# Shaping a nanobody against peptide deformylase

Target, peptide deformylase from the Microgenomates group: MRKSILSVPNPILRAKSIAVDPKKDASLIKKYSADLEETLSKKNKPKGVGLSMPQIGKNVRIFSTLLPPSINVADSGRPPKDDSDDVEGESVLTTYLNPVILETSKEFTFGPNPKEPLLEGCLSIPSIYGPVPRYTWVRLFYLTPDFKTQEGIFHGFFGRVIQHEFDHLEGILFTDYVLKHKLPLYEMHGKTMKEIDPNIAKSF

Starting binder, a 116-residue nanobody (VHH): EVKLVESGGGLVQPGGSLRLSCAASGSFFFIREMGWYRQTPGKQRDLVADIDYDGDTDYGDSVKGRFTISRDNTKNTVYLQMNSLKPEDTAVYYCYGQPFWGPPYWGQGTQVTVSS

Folding the sequences together gives this model.
């Protein structure tokens, strides 16, 4: 079932999420995963690239991404030109149960161009964007909705989305980094971007 | 920095065809949607066509069946094939690019004039 996406301020977005237990709650976990996947895949204006269960009202350790696998590359990397037919694949919907970050890069990034940071957004913080330092890669352990173990290394923009969604399970919003690092915050008004007072995010 | 460079505009007779292209530079930045808006003097920009990273298209009602949008993700380039052009298609055509996260980028515009 498609669910409403919660917006800040909401205490559910600030709570830490609890692990799911496949042995006790298999049917409920499959329902949660289906609701999350439908909600993410049917989101328009704007389309989402990731969504976590707290954003649809449940503090459980599940999130989904909707991204082309070909973009799982370092910020400096591009898909190989020699292998053009496979590197532009469609967005794939993937769901992660009980994710654990096993390892990270030492380095942080604001995106591939240090003079023009990528601006993160969030479906729970509509129209608000800001730069966020993220690890350049993370190694993630997780379960699939079928309760199979998986491990992956997520780089660049894909890795940025993984870290963003993982933070939701900790009650952490991207605007927390903006405040911590005294970075600018922006709001979209129609087609124009306007710098705003970052302190509005203190109430999120 | 992402920059959008349009090309292919110009003067064409009614019933003619024109092909616009728009290339996005800034190879480190994936663009979710690319497309075209057009603007006549004194009016707001209207959607002509867009195409997302997965190939899904959307067209303005007045151009359906006459215009075809396509995209090369490896070059971050979008193309607009405009057939059966009418004087009403005369406008400045703006390329735009919507990244996966962040605000859209806009090109400088290219003039298309359909005149006998």

The site combines a largely hydrophobic patch (target V49, L67, P68, F157, V161) with loops bearing charged residues such as K45, K47, E90 and E116. Numbering runs sequentially along each chain, without an antibody scheme. Mutations are always in the binder, and each trial is compared with the baseline, the best design so far. All structures and outcomes are computed, and none has been confirmed by experiment.

## CDR1 and CDR3 at the hydrophobic patch

Q: Binder S27, in CDR1, only grazes target R78. What does S27N do?

A: Predicted affinity is lower. No reliable pose emerges, and so slight an original contact does not explain the loss.

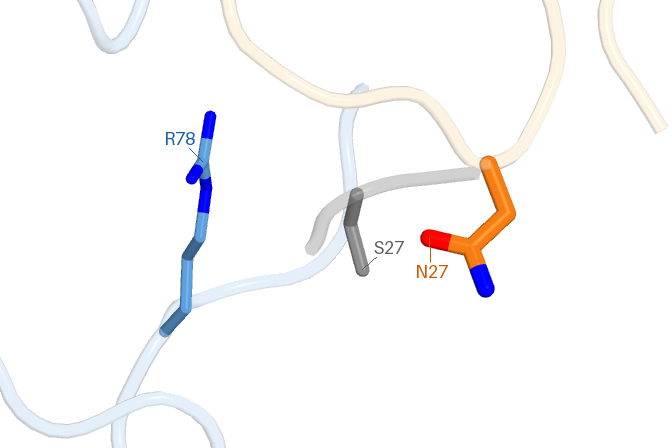
S27N near target R78, with the old side chain gray, the new one orange and target residues blue. Here and below, any dashes link polar atoms that lie close in one sampled model; a bond that most other predictions lack is treated as absent in the text.

Q: Binder F28 rests on target P112, F29 on L118, and CDR3's F100 on V49, L67, P68 and F157. How does F28V+F29Y+F100K fare?

A: It is predicted to impair binding severely, and its placement is uncertain. Putting a charged lysine among hydrophobic residues may be costly, though the other mutations could contribute.

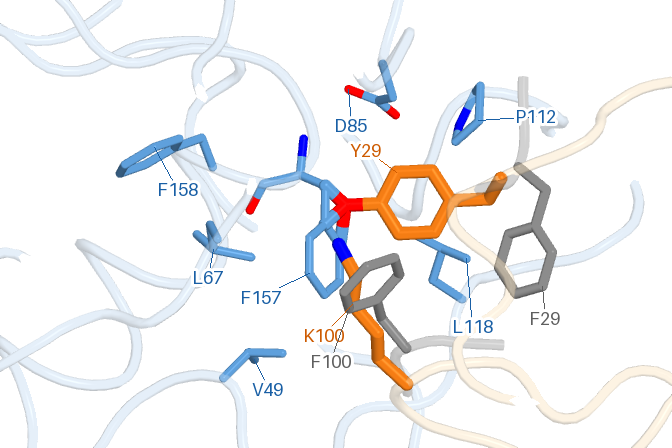
F100K and F29Y near target V49, L67, L118 and F157.

Q: Binder W101, in CDR3, fills a pocket lined by target V49, E120, G121, F157, R160, V161 and H164. What follows from W101F?

A: Predicted affinity is much lower, with no dependable pose. Phenylalanine may be too short to match tryptophan's reach and too rigid to adapt.

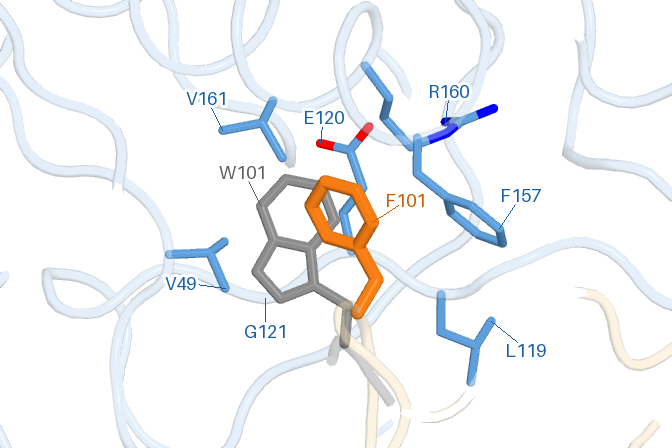
W101F among target V49, E120, F157, R160 and V161.

Q: Binder S27 brushes target R78, F28 lies on P112, and CDR3's P103 meets L119 and M193. What about S27G+F28W+P103D?

A: The variant is far inferior by the score and cannot be placed reliably. Aspartate would trade proline's rigidity and nonpolar surface for a charge, one possible cause among these mutations.

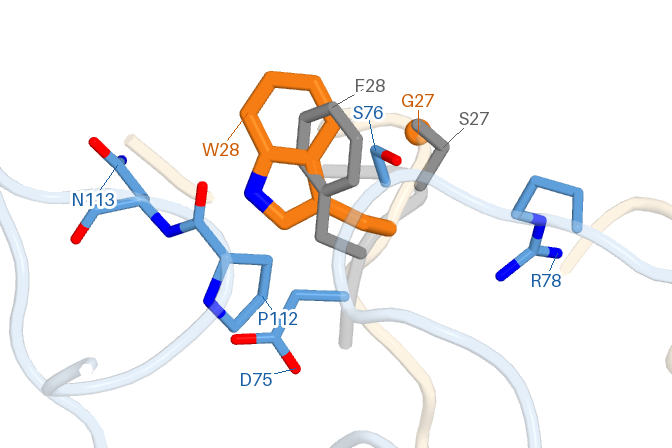
F28W and S27G, laid onto the baseline pose, near target R78 and P112.

Q: Binder S27 skims target R78, F29 touches L118, and F100 covers V49, L67, P68 and F157. How does S27N+F29I+F100G compare?

A: It is predicted to improve binding and becomes the baseline. The pose shifts: N27 hydrogen-bonds to target E116, I29 just reaches L118, and G100 makes a backbone-to-backbone hydrogen bond with V49. Binder F30 now packs against target V49, L67 and P68, while binder E1 and W101 lose packing on target E116 and G121, respectively.

Removing the ring at 100 plausibly makes room for F30, but no mutation can be credited separately. S27N alone was predicted to be harmful, so context appears to matter.

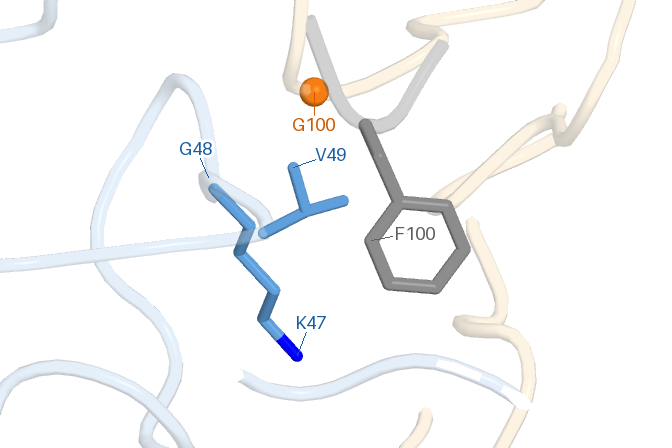
F100G near target K47, G48 and V49, with the old binder laid onto the new pose.

## The target's lysine loop

Q: Binder R32, in CDR1, hydrogen-bonds to target S41's backbone and packs on L66 and the like-charged K47. Binder E33 touches K47 and forms a salt bridge with K45, while CDR2's T57 makes a backbone hydrogen bond to target K43. What does R32E+E33W+T57W do?

A: Predicted affinity falls sharply, and no trustworthy pose results. Glutamate might seem suited to the lysines, but the added tryptophans may crowd this polar loop.

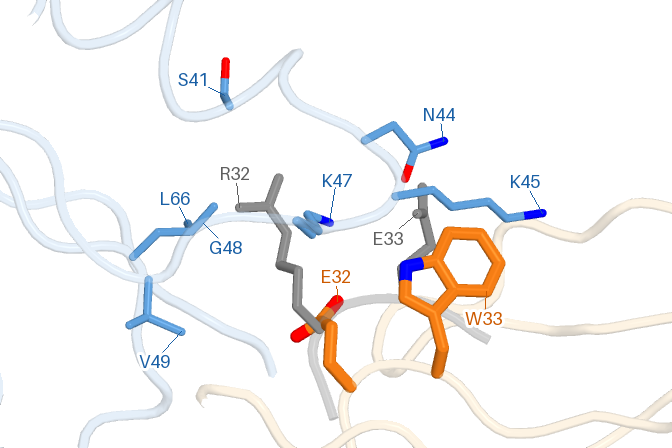
R32E and E33W near target S41, K45, K47 and L66.

## The edge of CDR1 and the CDR3 turn

Q: Binder G26 and F28 have no stable target contact, and I29 grazes target L118. What comes of G26D+F28Y+I29F?

A: It is predicted to be harmless but no help, so the baseline stays. D26 finds no steady partner, Y28 packs on target R78, and F29 on L118. Binder E33 loses its salt bridge to target K45, perhaps offsetting those gains.

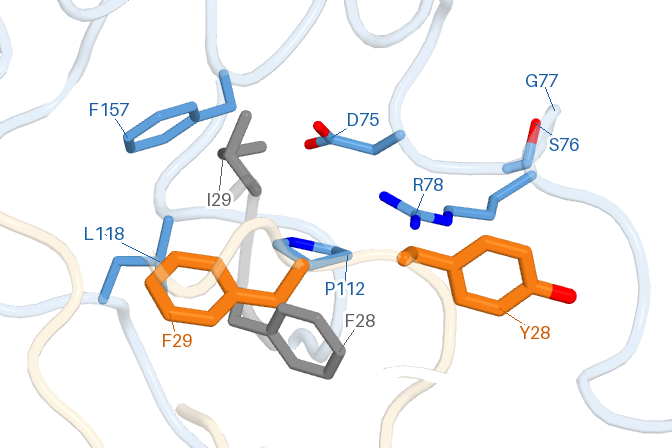
F28Y and I29F near target R78, P112 and L118, with the old binder laid onto the new pose.

Q: Binder G102, in CDR3, lightly touches target L119, G121 and Y129. How does G102I fare?

A: It is predicted to be very harmful. I102 packs on target L119, and binder D56 and D58 gain salt bridges to target K47 and K45, while binder Q98 leaves target P46. These contacts hardly explain the drop; the turn may need glycine's small size or backbone freedom.

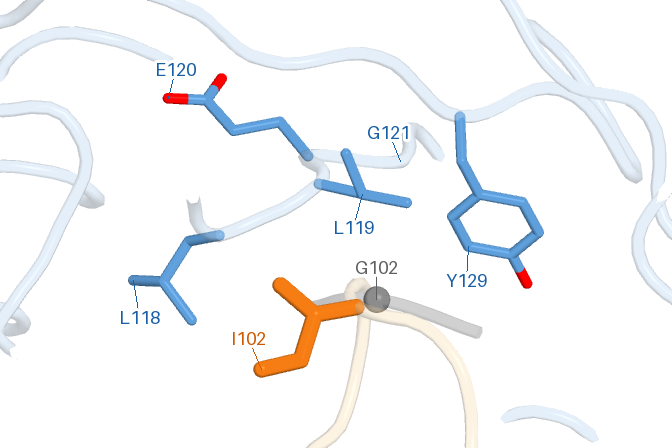
G102I beside target L119, G121 and Y129.

## The CDR2 contact and flanking loops

Q: Binder G26 has no steady partner, and G102 skims target L119, G121 and Y129. CDR2's Y53 lies along target P68, G89, E90 and S91, hydrogen-bonding to G89's backbone. What about G26Y+Y53I+G102A?

A: Predicted affinity is far lower, and the pose is unresolved. Isoleucine lacks tyrosine's ring and hydroxyl, and even alanine may strain the turn at 102, but these effects cannot be separated.

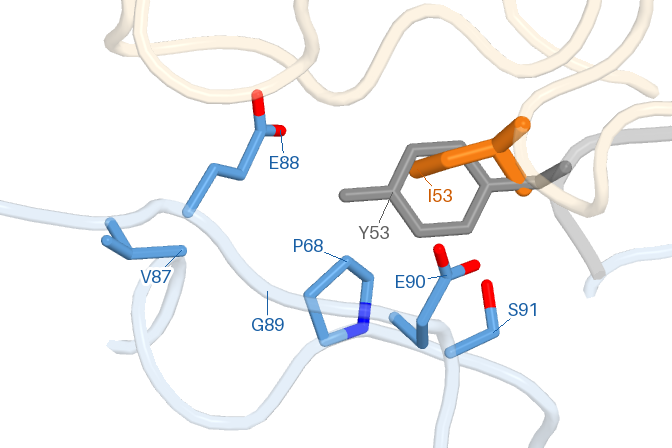
Y53I beside target P68, G89, E90 and S91.

Q: Binder F28 lacks a stable contact, F30 sits on target V49, L67 and P68, and G102 brushes L119, G121 and Y129. What does F28W+F30W+G102L do?

A: By the score it is greatly inferior, with no credible pose. Tryptophan may overfill the space at 30, or losing glycine at 102 may be enough.

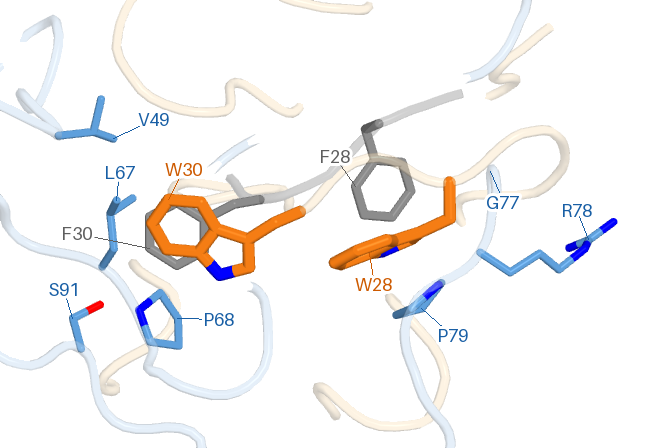
F30W and F28W near target V49, L67, P68 and R78.

Q: Binder R32 bonds to target S41's backbone and leans on L66 and the positively charged K47. What follows from R32T?

A: It is predicted to impair binding. The pose moves, leaving T32 barely in reach of target V49. Binder D54 gains a salt bridge to target K47, but binder P103 loses its packing on target L119. Threonine seems to give up arginine's contacts without supplying useful replacements.

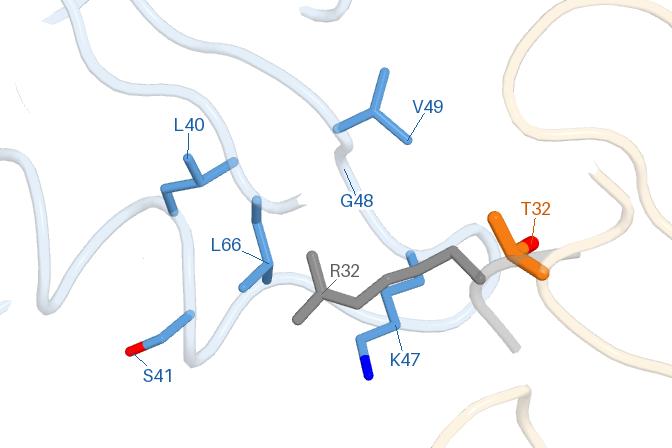
R32T near target S41, K47, V49 and L66.

Q: Binder G102 makes only glancing contact with target L119, G121 and Y129. How does G102N compare?

A: Predicted affinity is lower. N102 hydrogen-bonds to target L119's backbone, and binder I29 and W101 gain packing on target L118 and G121. The contacts do not account for the loss. Asparagine tolerates glycine-like backbone shapes better than isoleucine, which may explain its milder penalty.

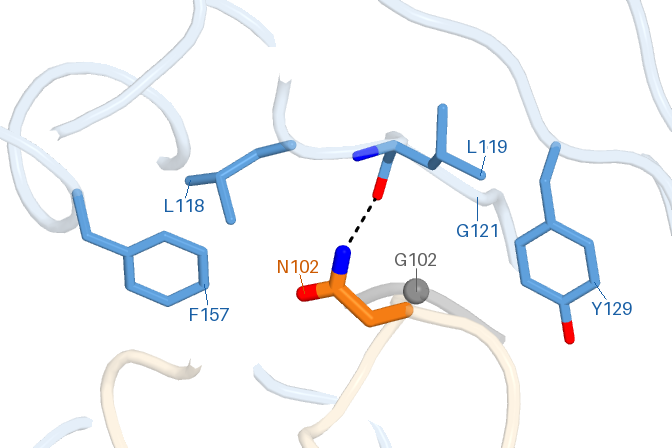
G102N beside target L119, G121 and Y129.

Q: Binder N27 hydrogen-bonds to target E116, F28 has no steady partner, and Y53 spans target P68 and G89 to S91, bonding to G89's backbone. What comes of N27R+F28H+Y53L?

A: The combination is predicted to be strongly harmful. R27 packs on target P79, P80 and P112, H28 on P112, and L53 on P68 alone. Binder D58 gains a salt bridge to target K45. The hydrogen bonds lost at 27 and 53 may outweigh these additions.

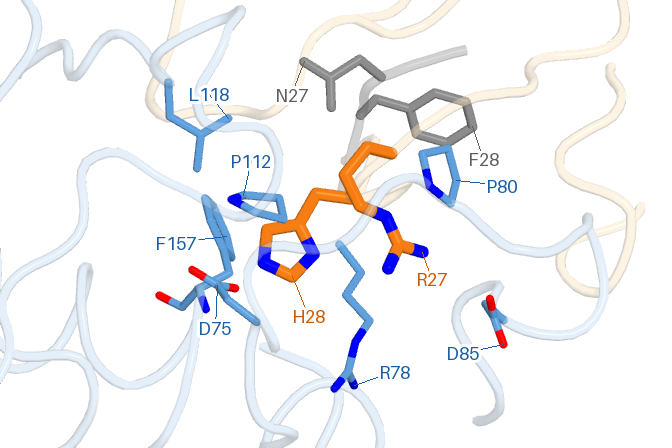
N27R and F28H near target R78, P80 and P112.

## The pocket and the lysines beside it

Q: In the current baseline, binder W101 packs on target V49 and F157 and shares a backbone hydrogen bond with G121. What does W101M do?

A: Predicted affinity is higher, and this becomes the baseline. M101 keeps the G121 bond and packs against target E120, R160, V161 and H164, while binder Y53 gains contact with target V87. Flexible methionine probably follows the pocket's shape better than a rigid ring, although phenylalanine was tried on a different baseline.

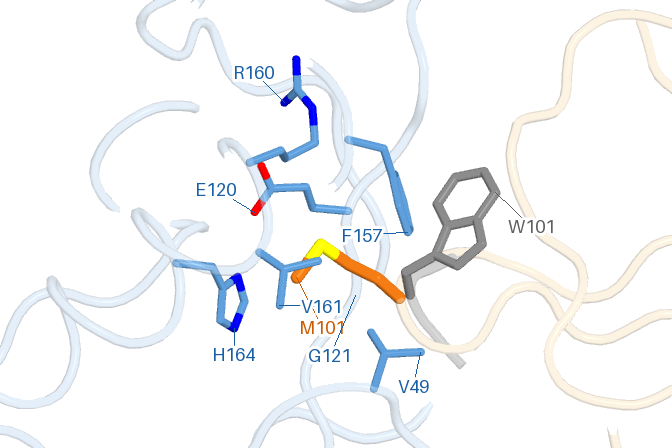
W101M among target E120, G121, R160, V161 and H164.

Q: Binder E33 now simply rests against target K47. How does E33L fare?

A: Predicted affinity is essentially unchanged, and the baseline stands. L33 also packs on K47, while binder Y53 loses target V87. Either side chain can apparently lie along lysine's hydrocarbon stem.

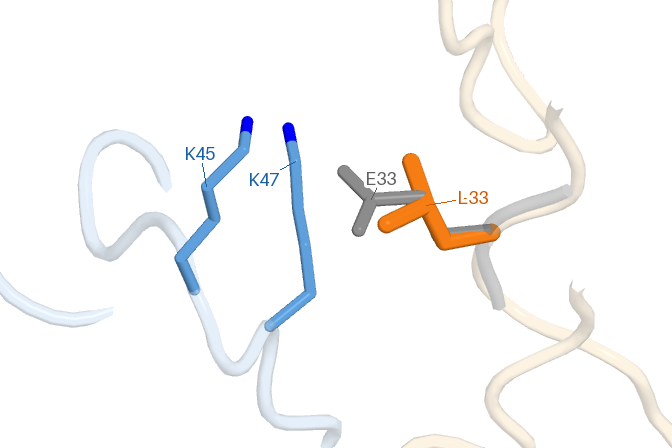
E33L near target K45 and K47.

Q: Binder R32 now packs on target V49 and L66 and hydrogen-bonds to S91. Binder E33 touches target K47, and CDR2's D58 barely reaches K45. What about R32N+E33L+D58E?

A: It is superior by the score and becomes the baseline. N32 packs on target K47 and hydrogen-bonds to its backbone, L33 packs on K45, and the longer E58 forms a salt bridge with K45. Binder Q98 also bonds to target K47's backbone, though binder F30 loses target I71. Since E33L alone was neutral, the gain probably involves R32N, D58E or their interplay with L33.

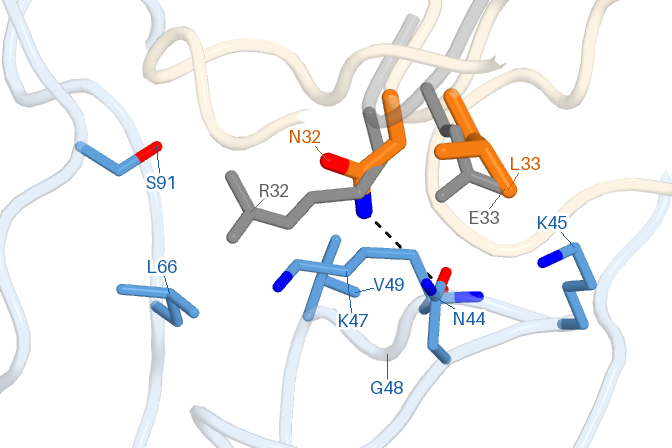
R32N and E33L near target K45, K47, V49 and L66.

## What this target wants

The best design carries S27N+F29I+R32N+E33L+D58E+F100G+W101M. Its modelled interface is confident, and its predicted affinity is far higher than at the start.

Final sequence: EVKLVESGGGLVQPGGSLRLSCAASGNFIFINLMGWYRQTPGKQRDLVADIDYDGDTEYGDSVKGRFTISRDNTKNTVYLQMNSLKPEDTAVYYCYGQPGMGPPYWGQGTQVTVSS

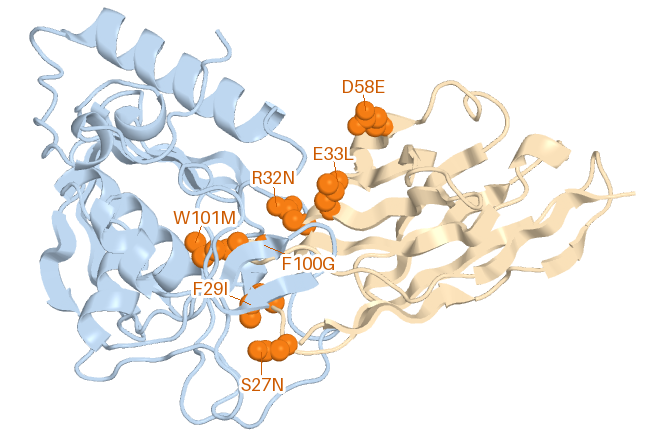
The final complex, with the target pale blue, the binder pale orange and mutated side chains as orange spheres.

At the core, the predictions favor flexible, hydrophobic methionine at binder 101, against target E120, F157, R160, V161 and H164, with glycine on both sides. Binder F30 covers target V49, L67 and P68, I29 meets I71, P112, L118 and F157, and P103 rests on L119, Y129 and M193.

Around that core, they favor polar partners: binder N27 for the backbone of target E116 and P117, Y53 and D54 for G89 and S91, and N32 and Q98 for K47's backbone. Acidic binder residues answer the target's lysines, with D50 and E58 at K45 and D52 at K47. Several of these preferences rest on combined mutations or modelled contacts alone.

The predictions argue against replacing G102, or using phenylalanine at 101 or threonine at 32. Less certainly, they disfavor aliphatic residues at 53, charges at 100 or 103, and tryptophan at 30, 33 or 57. Extra contacts alone do not ensure higher predicted affinity.